Target, the hydrogenase maturation factor HypA from Nostoc punctiforme: MHEFGITQNIVAIVTEHAKGAKVQRVLLEIGKLSAIMPDAIRFCFDICTQGTVLEGATLEILEIPGLGRCRQCGGEIYLDKPFGICNCGSVQLDLITGEELKIKEIEIEELCV

Starting antibody Fv: VH: QLQLQESGPGLVKPSETLTLTCTVSGGSSDVYLSMDVWIRQPPGKGLEWIGHIFDSGSADYNPSLKSRVTVSVDTSKNQFSLKLNSVAATDTALYYCARMIKISPGRYGTIWGQGTLVTVSS VL: QSALTQPASVSGSPGQSITISCTGTSSDVGRYNFYSWYQQHPGKAPELMIYKVSNRPSGVSDRFSGSKSGNTASLTISGLQAEDEADYYCSSIGPNSPLVFGGGTKLTVL

This is the structural model for those sequences.
Amino acid sequence: MHEFGITQNIVAIVTEHAKGAKVQRVLLEIGKLSAIMPDAIRFCFDICTQGTVLEGATLEILEIPGLGRCRQCGGEIYLDKPFGICNCGSVQLDLITGEELKIKEIEIEELCV
Amino acid sequence: QLQLQESGPGLVKPSETLTLTCTVSGGSSDVYLSMDVWIRQPPGKGLEWIGHIFDSGSADYNPSLKSRVTVSVDTSKNQFSLKLNSVAATDTALYYCARMIKISPGRYGTIWGQGTLVTVSS
Amino acid sequence: QSALTQPASVSGSPGQSITISCTGTSSDVGRYNFYSWYQQHPGKAPELMIYKVSNRPSGVSDRFSGSKSGNTASLTISGLQAEDEADYYCSSIGPNSPLVFGGGTKLTVL
Repeated sequence: MHEFGITQNIVAIVTEHAKGAKVQRVLLEIGKLSAIMPDAIRFCFDICTQGTVLEGATLEILEIPGLGRCRQCGGEIYLDKPFGICNCGSVQLDLITGEELKIKEIEIEELCV
Repeated sequence: QLQLQESGPGLVKPSETLTLTCTVSGGSSDVYLSMDVWIRQPPGKGLEWIGHIFDSGSADYNPSLKSRVTVSVDTSKNQFSLKLNSVAATDTALYYCARMIKISPGRYGTIWGQGTLVTVSS
Repeated sequence: QSALTQPASVSGSPGQSITISCTGTSSDVGRYNFYSWYQQHPGKAPELMIYKVSNRPSGVSDRFSGSKSGNTASLTISGLQAEDEADYYCSSIGPNSPLVFGGGTKLTVL
């Protein structure tokens, strides 16, 4: 996962959605299991937004915890990796959350609510 | 006050692995974020980006070198390293380490090491 | 190859102003306002002269200025002096790289 490429794609998507309006804030959801590092995204965002409608925008990042469900016992466990061992001893887990890379919200000047 | 210094062998035989280390000393509490970079310059030629790494260990590399190169970081020693496998005469160059830094909102800098010459020769 | 095109050389006389250009050669390079300029004297490491198109780091003379129009960044050196004779590199961000360098421009002071 290359944070520069990811950030450039995020900037392109937000720019298209803004349709020329200045962007004031972007809220990203990043899963802990995604292998995407929030601080690297913050560094890249400052660089990739220069000269765009996102220049000077606030970037907020919501880290989503990893959560798995055991296929054996149905229990849910928190994960810091996309694999793990349930308290019942099973390694057969379905990932519920933690792989997100999502633009949750954007705030633009033309948007009056 | 932030200073970068390259260290490693000046002479490497063809087909061997080149390993260089950049040691970072000094610094400022005003630095928000940084990215560590390896750059090289063949004799009489321009600058070529080799790769970069964040403190998290996230790295990326020049596509022309990606199959042979690894960059790593050791934050406990304030060091980052370059490993280039299977070197050839065309890998002879001055090798620089550098750090791109965000000093404050809207202010950036790039601090370079002095460079170390690496010659690939029999 | 380099996605940033610079002239191979420029020259000027002491006291003149000169401009070095740097043009993005693909749709993905040069669209951001993150151009930098580096000065490199023989036998020394490059030194950052301009970042974010037009900003000077602390300690860099105000004789150095930067600008951008479209995909072309420019470094202007006013009041040219003998010590300005050096190689000059522009850089910007690329599709998957934080640093793409131009091929360099040799400035000769006559």

Binder residues carry H: (heavy chain) or L: (light chain), target residues have no prefix, and numbering is sequential along each chain. The site joins the target's N-terminal region, including H2, E3, F4 and Q8, to a helix bearing F43, D46 and I47 and the loop after it. All structures here are models, and the effects on binding are computed from them rather than measured.

## Step 1: L:G94A

Problem: The backbone of L:G94, in CDR-L3, hydrogen-bonds to Q8. What does adding a methyl group with L:G94A do?

Solution: Predicted affinity is about the same, and the parent sequence stays. The variant cannot be placed reliably, so the fate of that bond is unknown.

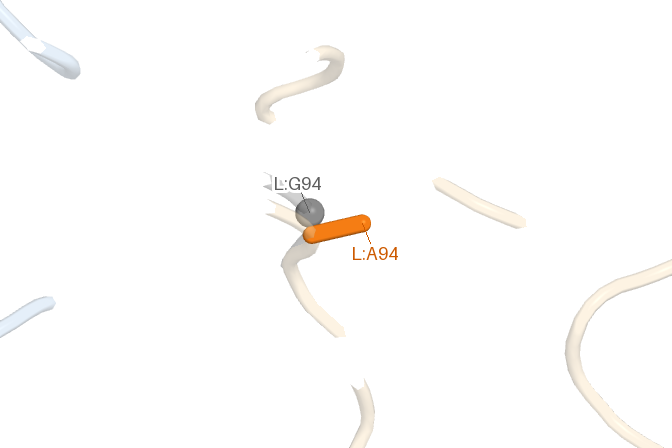
L:G94A, with the old residue gray and the new one orange; target residues, blue in close-ups, are too distant to appear here. In every panel, a dashed line is a polar contact in that particular model; only those that persist from model to model count as bonds in the text.

## Step 2: H:D60Q

Problem: H:D60, in CDR-H2, rests against target H2 and hydrogen-bonds to it. How does the longer, neutral side chain of H:D60Q fare?

Solution: The predicted effect is negative, so aspartate remains. The extra length may fit poorly, but the modelled pose is too uncertain to tell.

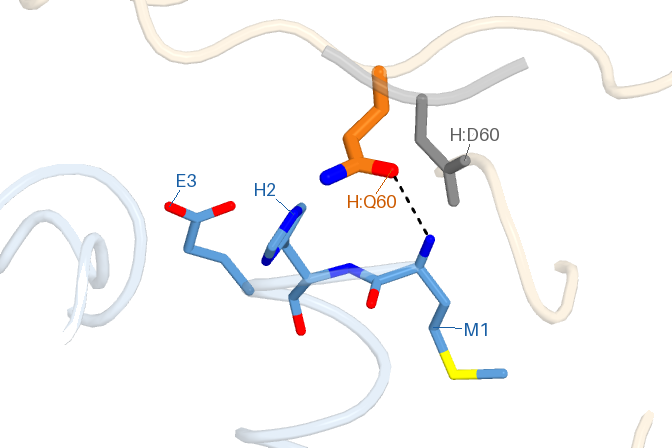
H:D60Q beside target M1, H2 and E3.

## Step 3: H:S56Y

Problem: H:S56, in CDR-H2, only grazes M37. What follows when H:S56Y puts an aromatic ring there?

Solution: Predicted affinity is probably lower, and serine is kept. No dependable pose emerges to explain the result.

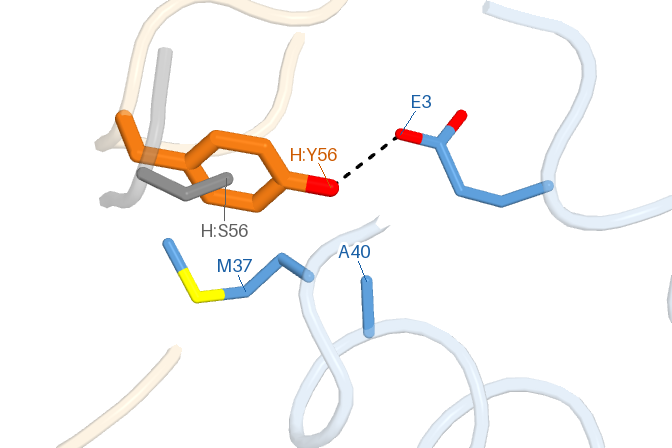
H:S56Y with target E3, M37 and A40.

## Step 4: H:Y108F

Problem: H:Y108, in CDR-H3, makes faint contact with D46 and I47. What happens when H:Y108F removes its hydroxyl?

Solution: Predicted affinity is higher, and the replacement enters the parent sequence. The ring now packs against F43, D46 and I47. H:M100 and H:K102 gain contact with F43 as H:L33 loses it, and the H:G106 backbone hydrogen-bonds to D46. Burying an unpaired hydroxyl is costly, so its removal may let the loop settle against the hydrophobic face of the helix.

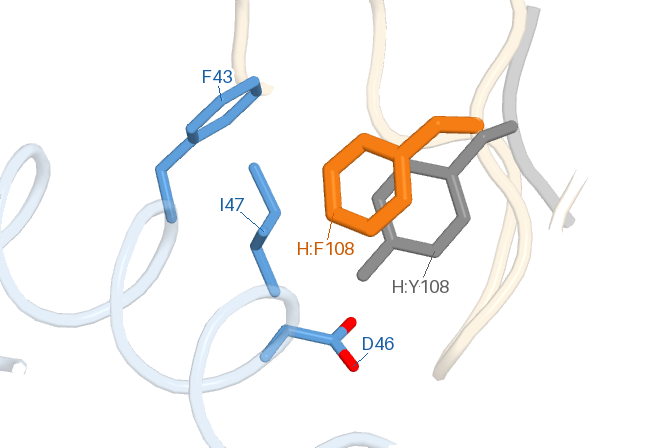
H:Y108F with target F43, D46 and I47.

## Step 5: H:H52L

Problem: H:H52, in CDR-H2, lightly brushes F4. How does H:H52L, trading a polar ring for a branched hydrocarbon, compare?

Solution: The predicted effect is slightly negative, so histidine stays. Leucine finds no lasting contact and the binder shifts. H:L33 moves from D39 to R42 and F43, while H:M35 loses F4 and H:S56 loses M37. Histidine may help position its neighbours.

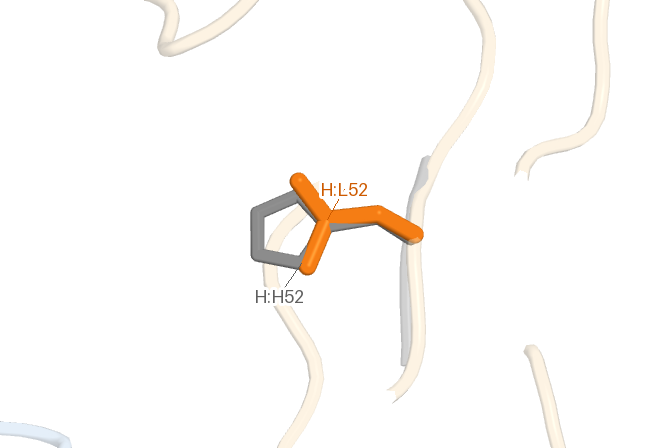
H:H52L, with the old binder overlaid on the new pose and no target residue near enough to draw.

## Step 6: H:L33K

Problem: H:L33, in CDR-H1, lies against the acidic D39 in the parent sequence. What comes of adding a positive charge with H:L33K?

Solution: Predicted affinity is lower, and the replacement is dropped. Lysine forms no salt bridge and merely skims F43. H:Y32 takes up D39, but H:K102 loses F43 and L:Y32 loses C48. The long, charged side chain probably disturbs packing without finding a partner.

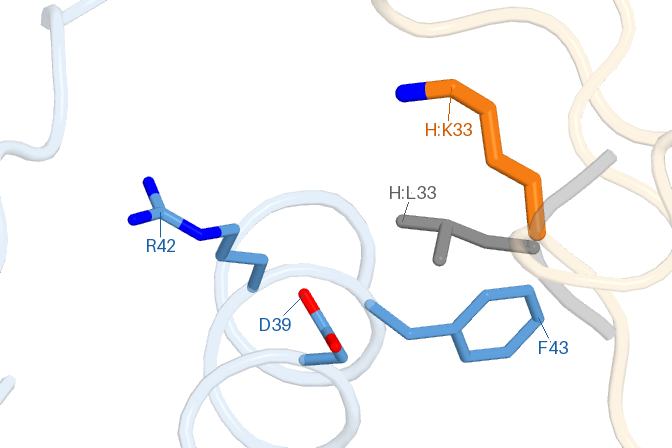
H:L33K near target D39, R42 and F43.

## Step 7: L:K52Q

Problem: L:K52, in CDR-L2, packs against Q50, hydrogen-bonds to it and forms a salt bridge with E55. What does the uncharged replacement L:K52Q do?

Solution: The predicted effect is roughly neutral, leaving the parent sequence as it is. Glutamine loses the salt bridge but keeps both Q50 interactions and adds a bond to the Q50 backbone. H:G106 also gains a bond to Q50, while L:N33 loses one. These exchanges seem to cancel.

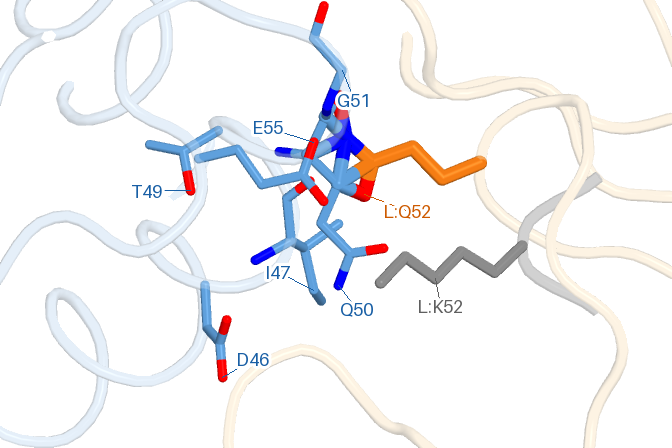
L:K52Q with nearby target residues, including Q50, G51 and E55.

## Step 8: H:K102L

Problem: H:K102, in CDR-H3, lies along F43 and D46 and pairs with the charge of D46. How does the nonpolar H:K102L fare?

Solution: Predicted affinity hardly changes, and lysine is retained. Leucine touches both residues without the salt bridge. H:L33 gains contact with F43, while H:M100 and H:F108 lose it. The charge pair appears dispensable, perhaps because water competes for it.

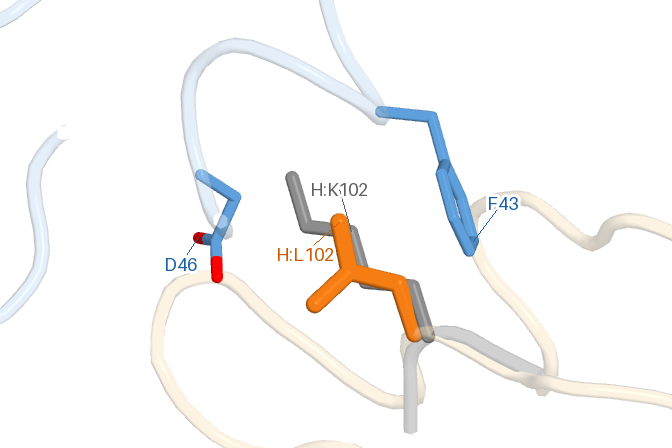
H:K102L beside target F43 and D46.

## Step 9: H:L33Y

Problem: H:L33 still rests on D39. What results from the bulky ring and hydroxyl of H:L33Y?

Solution: The predicted effect is negative, so leucine stays. Tyrosine hydrogen-bonds to the backbone of D39 and F43 and packs against R42 and F43. However, the binder shifts, parting H:M35 from F4 and breaking the bond from H:S58 to E3. As with lysine, a longer, more polar residue here seems to cost contacts elsewhere.

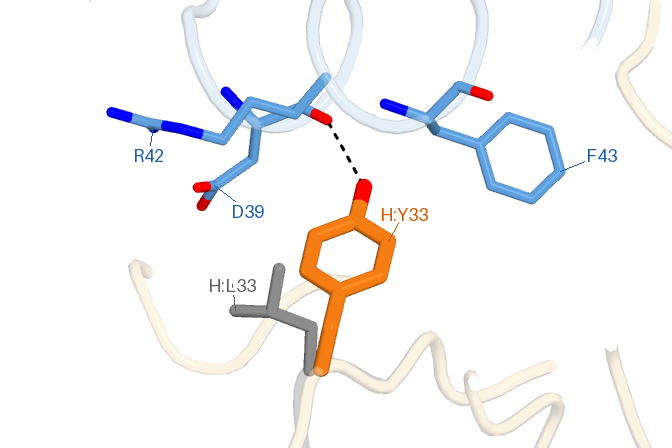
H:L33Y with target D39, R42 and F43, the old binder overlaid on the new pose.

## Step 10: L:I93L

Problem: L:I93, in CDR-L3, contacts I47 and C48. What does moving its branch point with L:I93L do?

Solution: Predicted affinity is slightly higher, and the replacement joins H:Y108F in the parent sequence. Leucine keeps C48 and touches F4 in place of I47. Its shape may fit the hydrophobic surface between the two helices a little better.

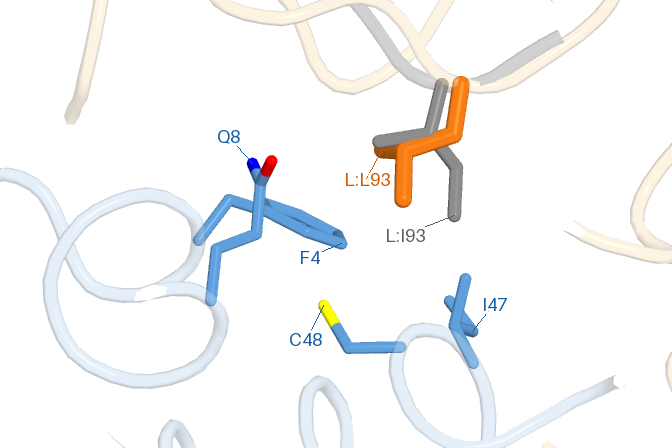
L:I93L among target F4, Q8, I47 and C48.

## Step 11: L:P95E

Problem: L:P95, in CDR-L3, just reaches Q8. What happens when L:P95E exchanges its rigid ring for an acidic side chain?

Solution: The predicted effect is negligible, and proline remains. Glutamate also only grazes Q8. Although a few contacts change elsewhere, this side chain probably lies too far toward the edge to matter much.

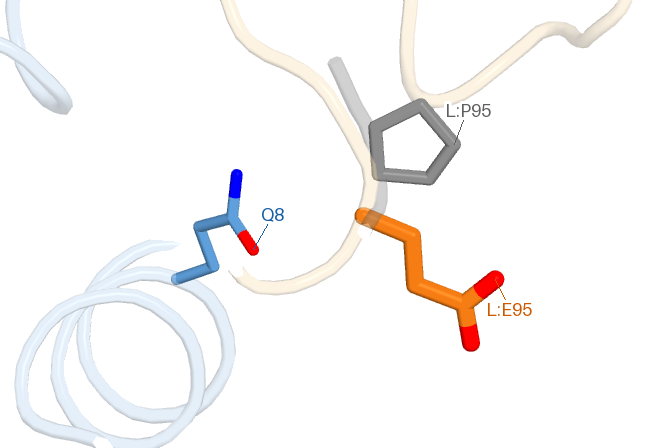
L:P95E near target Q8.

## Step 12: H:F54K

Problem: H:F54, in CDR-H2, sits against A40 and F43. How does the flexible, charged side chain of H:F54K compare?

Solution: Predicted affinity is far lower, so phenylalanine is kept. The new pose is unreliable, but a plausible cause is losing aromatic packing while placing a charge against nonpolar residues.

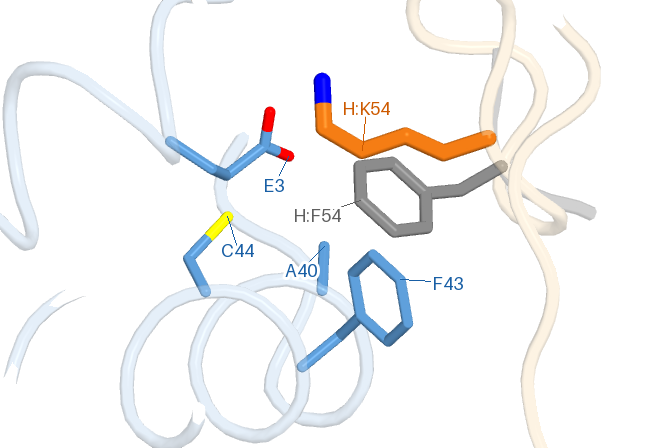
H:F54K with target E3, A40, F43 and C44.

## Step 13: L:S97G

Problem: L:S97, in CDR-L3, has no consistent contact with the target. What follows when L:S97G removes its side chain?

Solution: The predicted effect is large and positive, and the replacement is carried into the parent sequence. Glycine lightly touches F4, and neighbouring L:P98 gains contact with I47. These modest changes do not fully explain the gain. Glycine may allow a backbone shape, or a closer approach, that serine hinders.

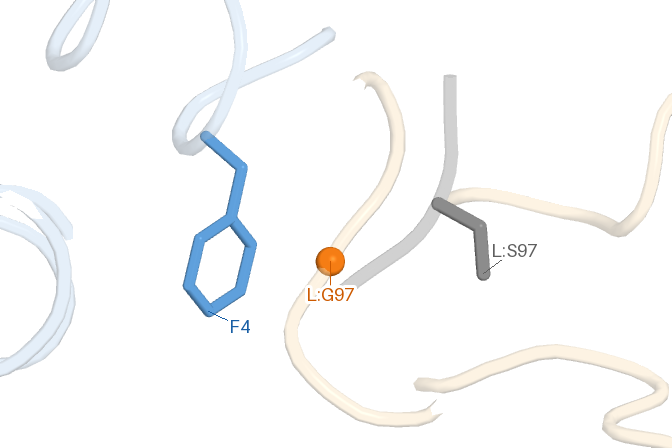
L:S97G beside target F4.

## Step 14: L:N96G

Problem: The adjacent L:N96 makes glancing contact with target H2 and F4. What does another glycine, L:N96G, do?

Solution: Predicted affinity is lower, and asparagine stays. Glycine grazes only F4. H:D60 loses its hydrogen bond to target H2 as the H:A59 backbone gains one, and H:F54 leaves E3. Consecutive glycines may make the loop too mobile.

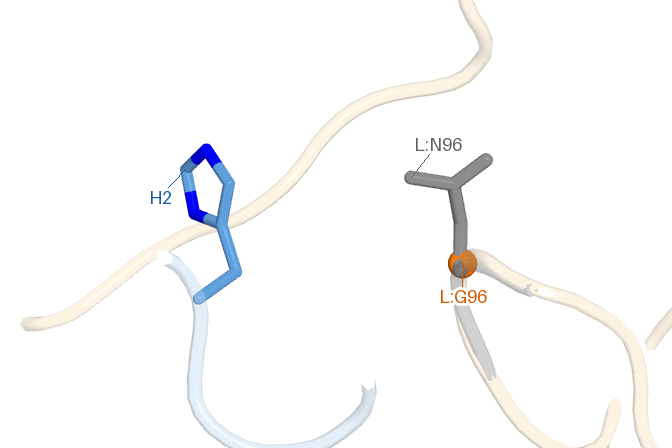
L:N96G near target H2.

## Step 15: H:H52E

Problem: In the current parent sequence, H:H52 packs against F4. What is the effect of making it acidic with H:H52E?

Solution: The predicted effect is strongly negative, so the replacement is discarded. Glutamate only brushes M1 and M37, and the binder shifts, with H:M35 losing F4 and H:S56 losing M37. Leucine brought those same losses, suggesting that histidine supports the pose and that a charge near F4 adds a further penalty.

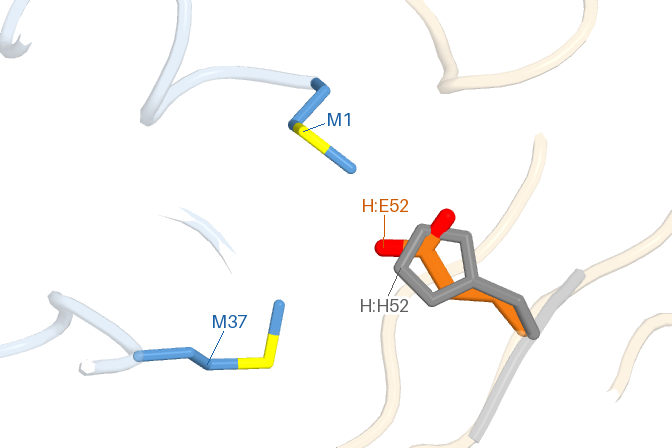
H:H52E with target M1 and M37, the old binder overlaid on the new pose.

## Step 16: H:D60T

Problem: H:D60 still touches and hydrogen-bonds to target H2. How does the short, neutral side chain of H:D60T fare?

Solution: Predicted affinity is essentially unchanged, and aspartate remains. Threonine keeps the packing, while L:N96 supplies a hydrogen bond to target H2 instead. Given the glutamine result, compact size may matter more here than charge.

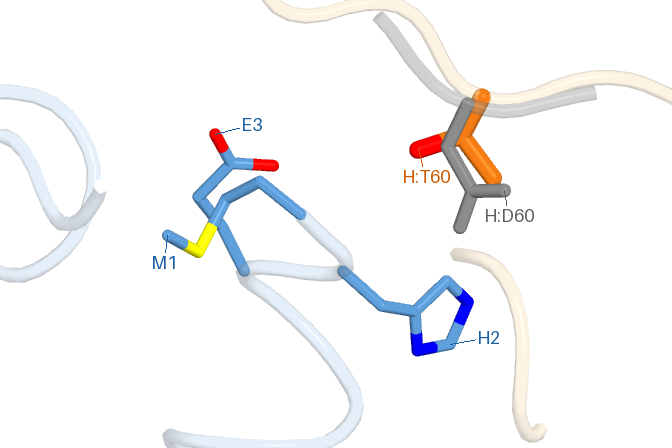
H:D60T beside target M1, H2 and E3.

## Step 17: H:K102R

Problem: H:K102 contacts F43 and D46, with a salt bridge to the latter. What does the broader positive group of H:K102R change?

Solution: The predicted effect is about neutral, so the parent sequence stands. Arginine reproduces both the packing and the salt bridge. Lysine, leucine and arginine perform alike, probably because each lays a hydrocarbon stretch against the helix.

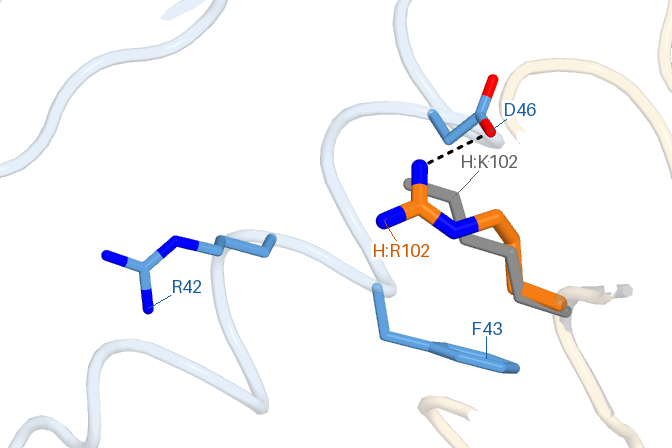
H:K102R with target R42, F43 and D46.

## Step 18: L:L93E

Problem: L:L93 now nestles against F4, I47 and C48. What happens when L:L93E introduces a carboxylate?

Solution: Predicted affinity is far lower, and leucine is retained. No trustworthy pose is available, but burying a charge on this hydrophobic patch is likely to be costly.

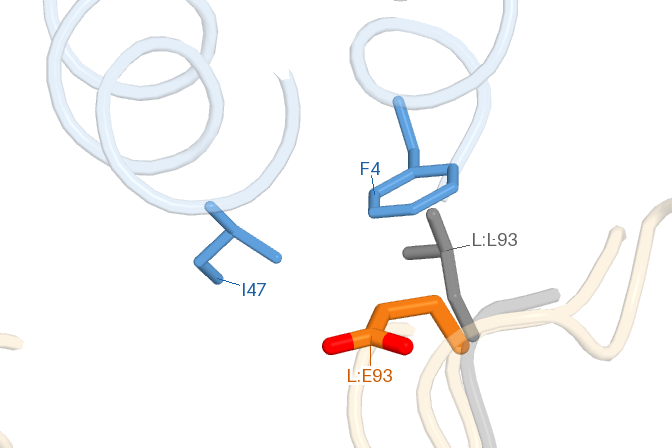
L:L93E with target F4 and I47, the old binder overlaid on the new pose.

## What the target wants

The best design is H:Y108F + L:I93L + L:S97G, with a confidently modelled interface and far higher predicted affinity than the start.

Its sequence: VH: QLQLQESGPGLVKPSETLTLTCTVSGGSSDVYLSMDVWIRQPPGKGLEWIGHIFDSGSADYNPSLKSRVTVSVDTSKNQFSLKLNSVAATDTALYYCARMIKISPGRFGTIWGQGTLVTVSS VL: QSALTQPASVSGSPGQSITISCTGTSSDVGRYNFYSWYQQHPGKAPELMIYKVSNRPSGVSDRFSGSKSGNTASLTISGLQAEDEADYYCSSLGPNGPLVFGGGTKLTVL

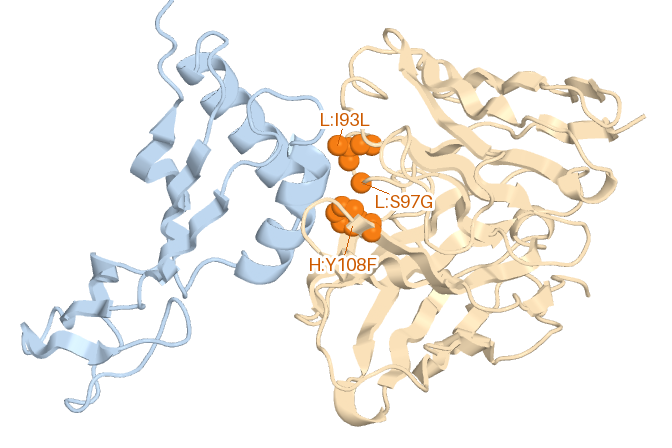
The final complex, with the target pale blue, the binder pale orange and the side chains that differ from the start as orange spheres.

The predictions favor nonpolar cover for F4, A40, F43, I47 and C48. That means phenylalanine at H:54 and H:108 and leucine at L:93, alongside the unvaried H:M35, H:M100, L:F34 and L:P98. They also favor histidine at H:52, leucine at H:33, and glycine at L:97 next to a retained L:N96.

Around this core, the model places hydrogen bonds from H:D60 to target H2 and from H:S58 to E3, and from the backbones of L:G94, H:G106 and L:N33 to Q8, D46 and Q50, respectively. The edge allows some choice: aspartate or threonine at H:60, lysine or glutamine at L:52, and lysine, arginine or leucine at H:102. Neither salt bridge tested appears essential.

The predictions argue against charges facing the hydrophobic core at H:52, H:54 and L:93. They also disfavor longer polar side chains at H:33 and H:60, a second glycine at L:96, and probably a bulky ring at H:56.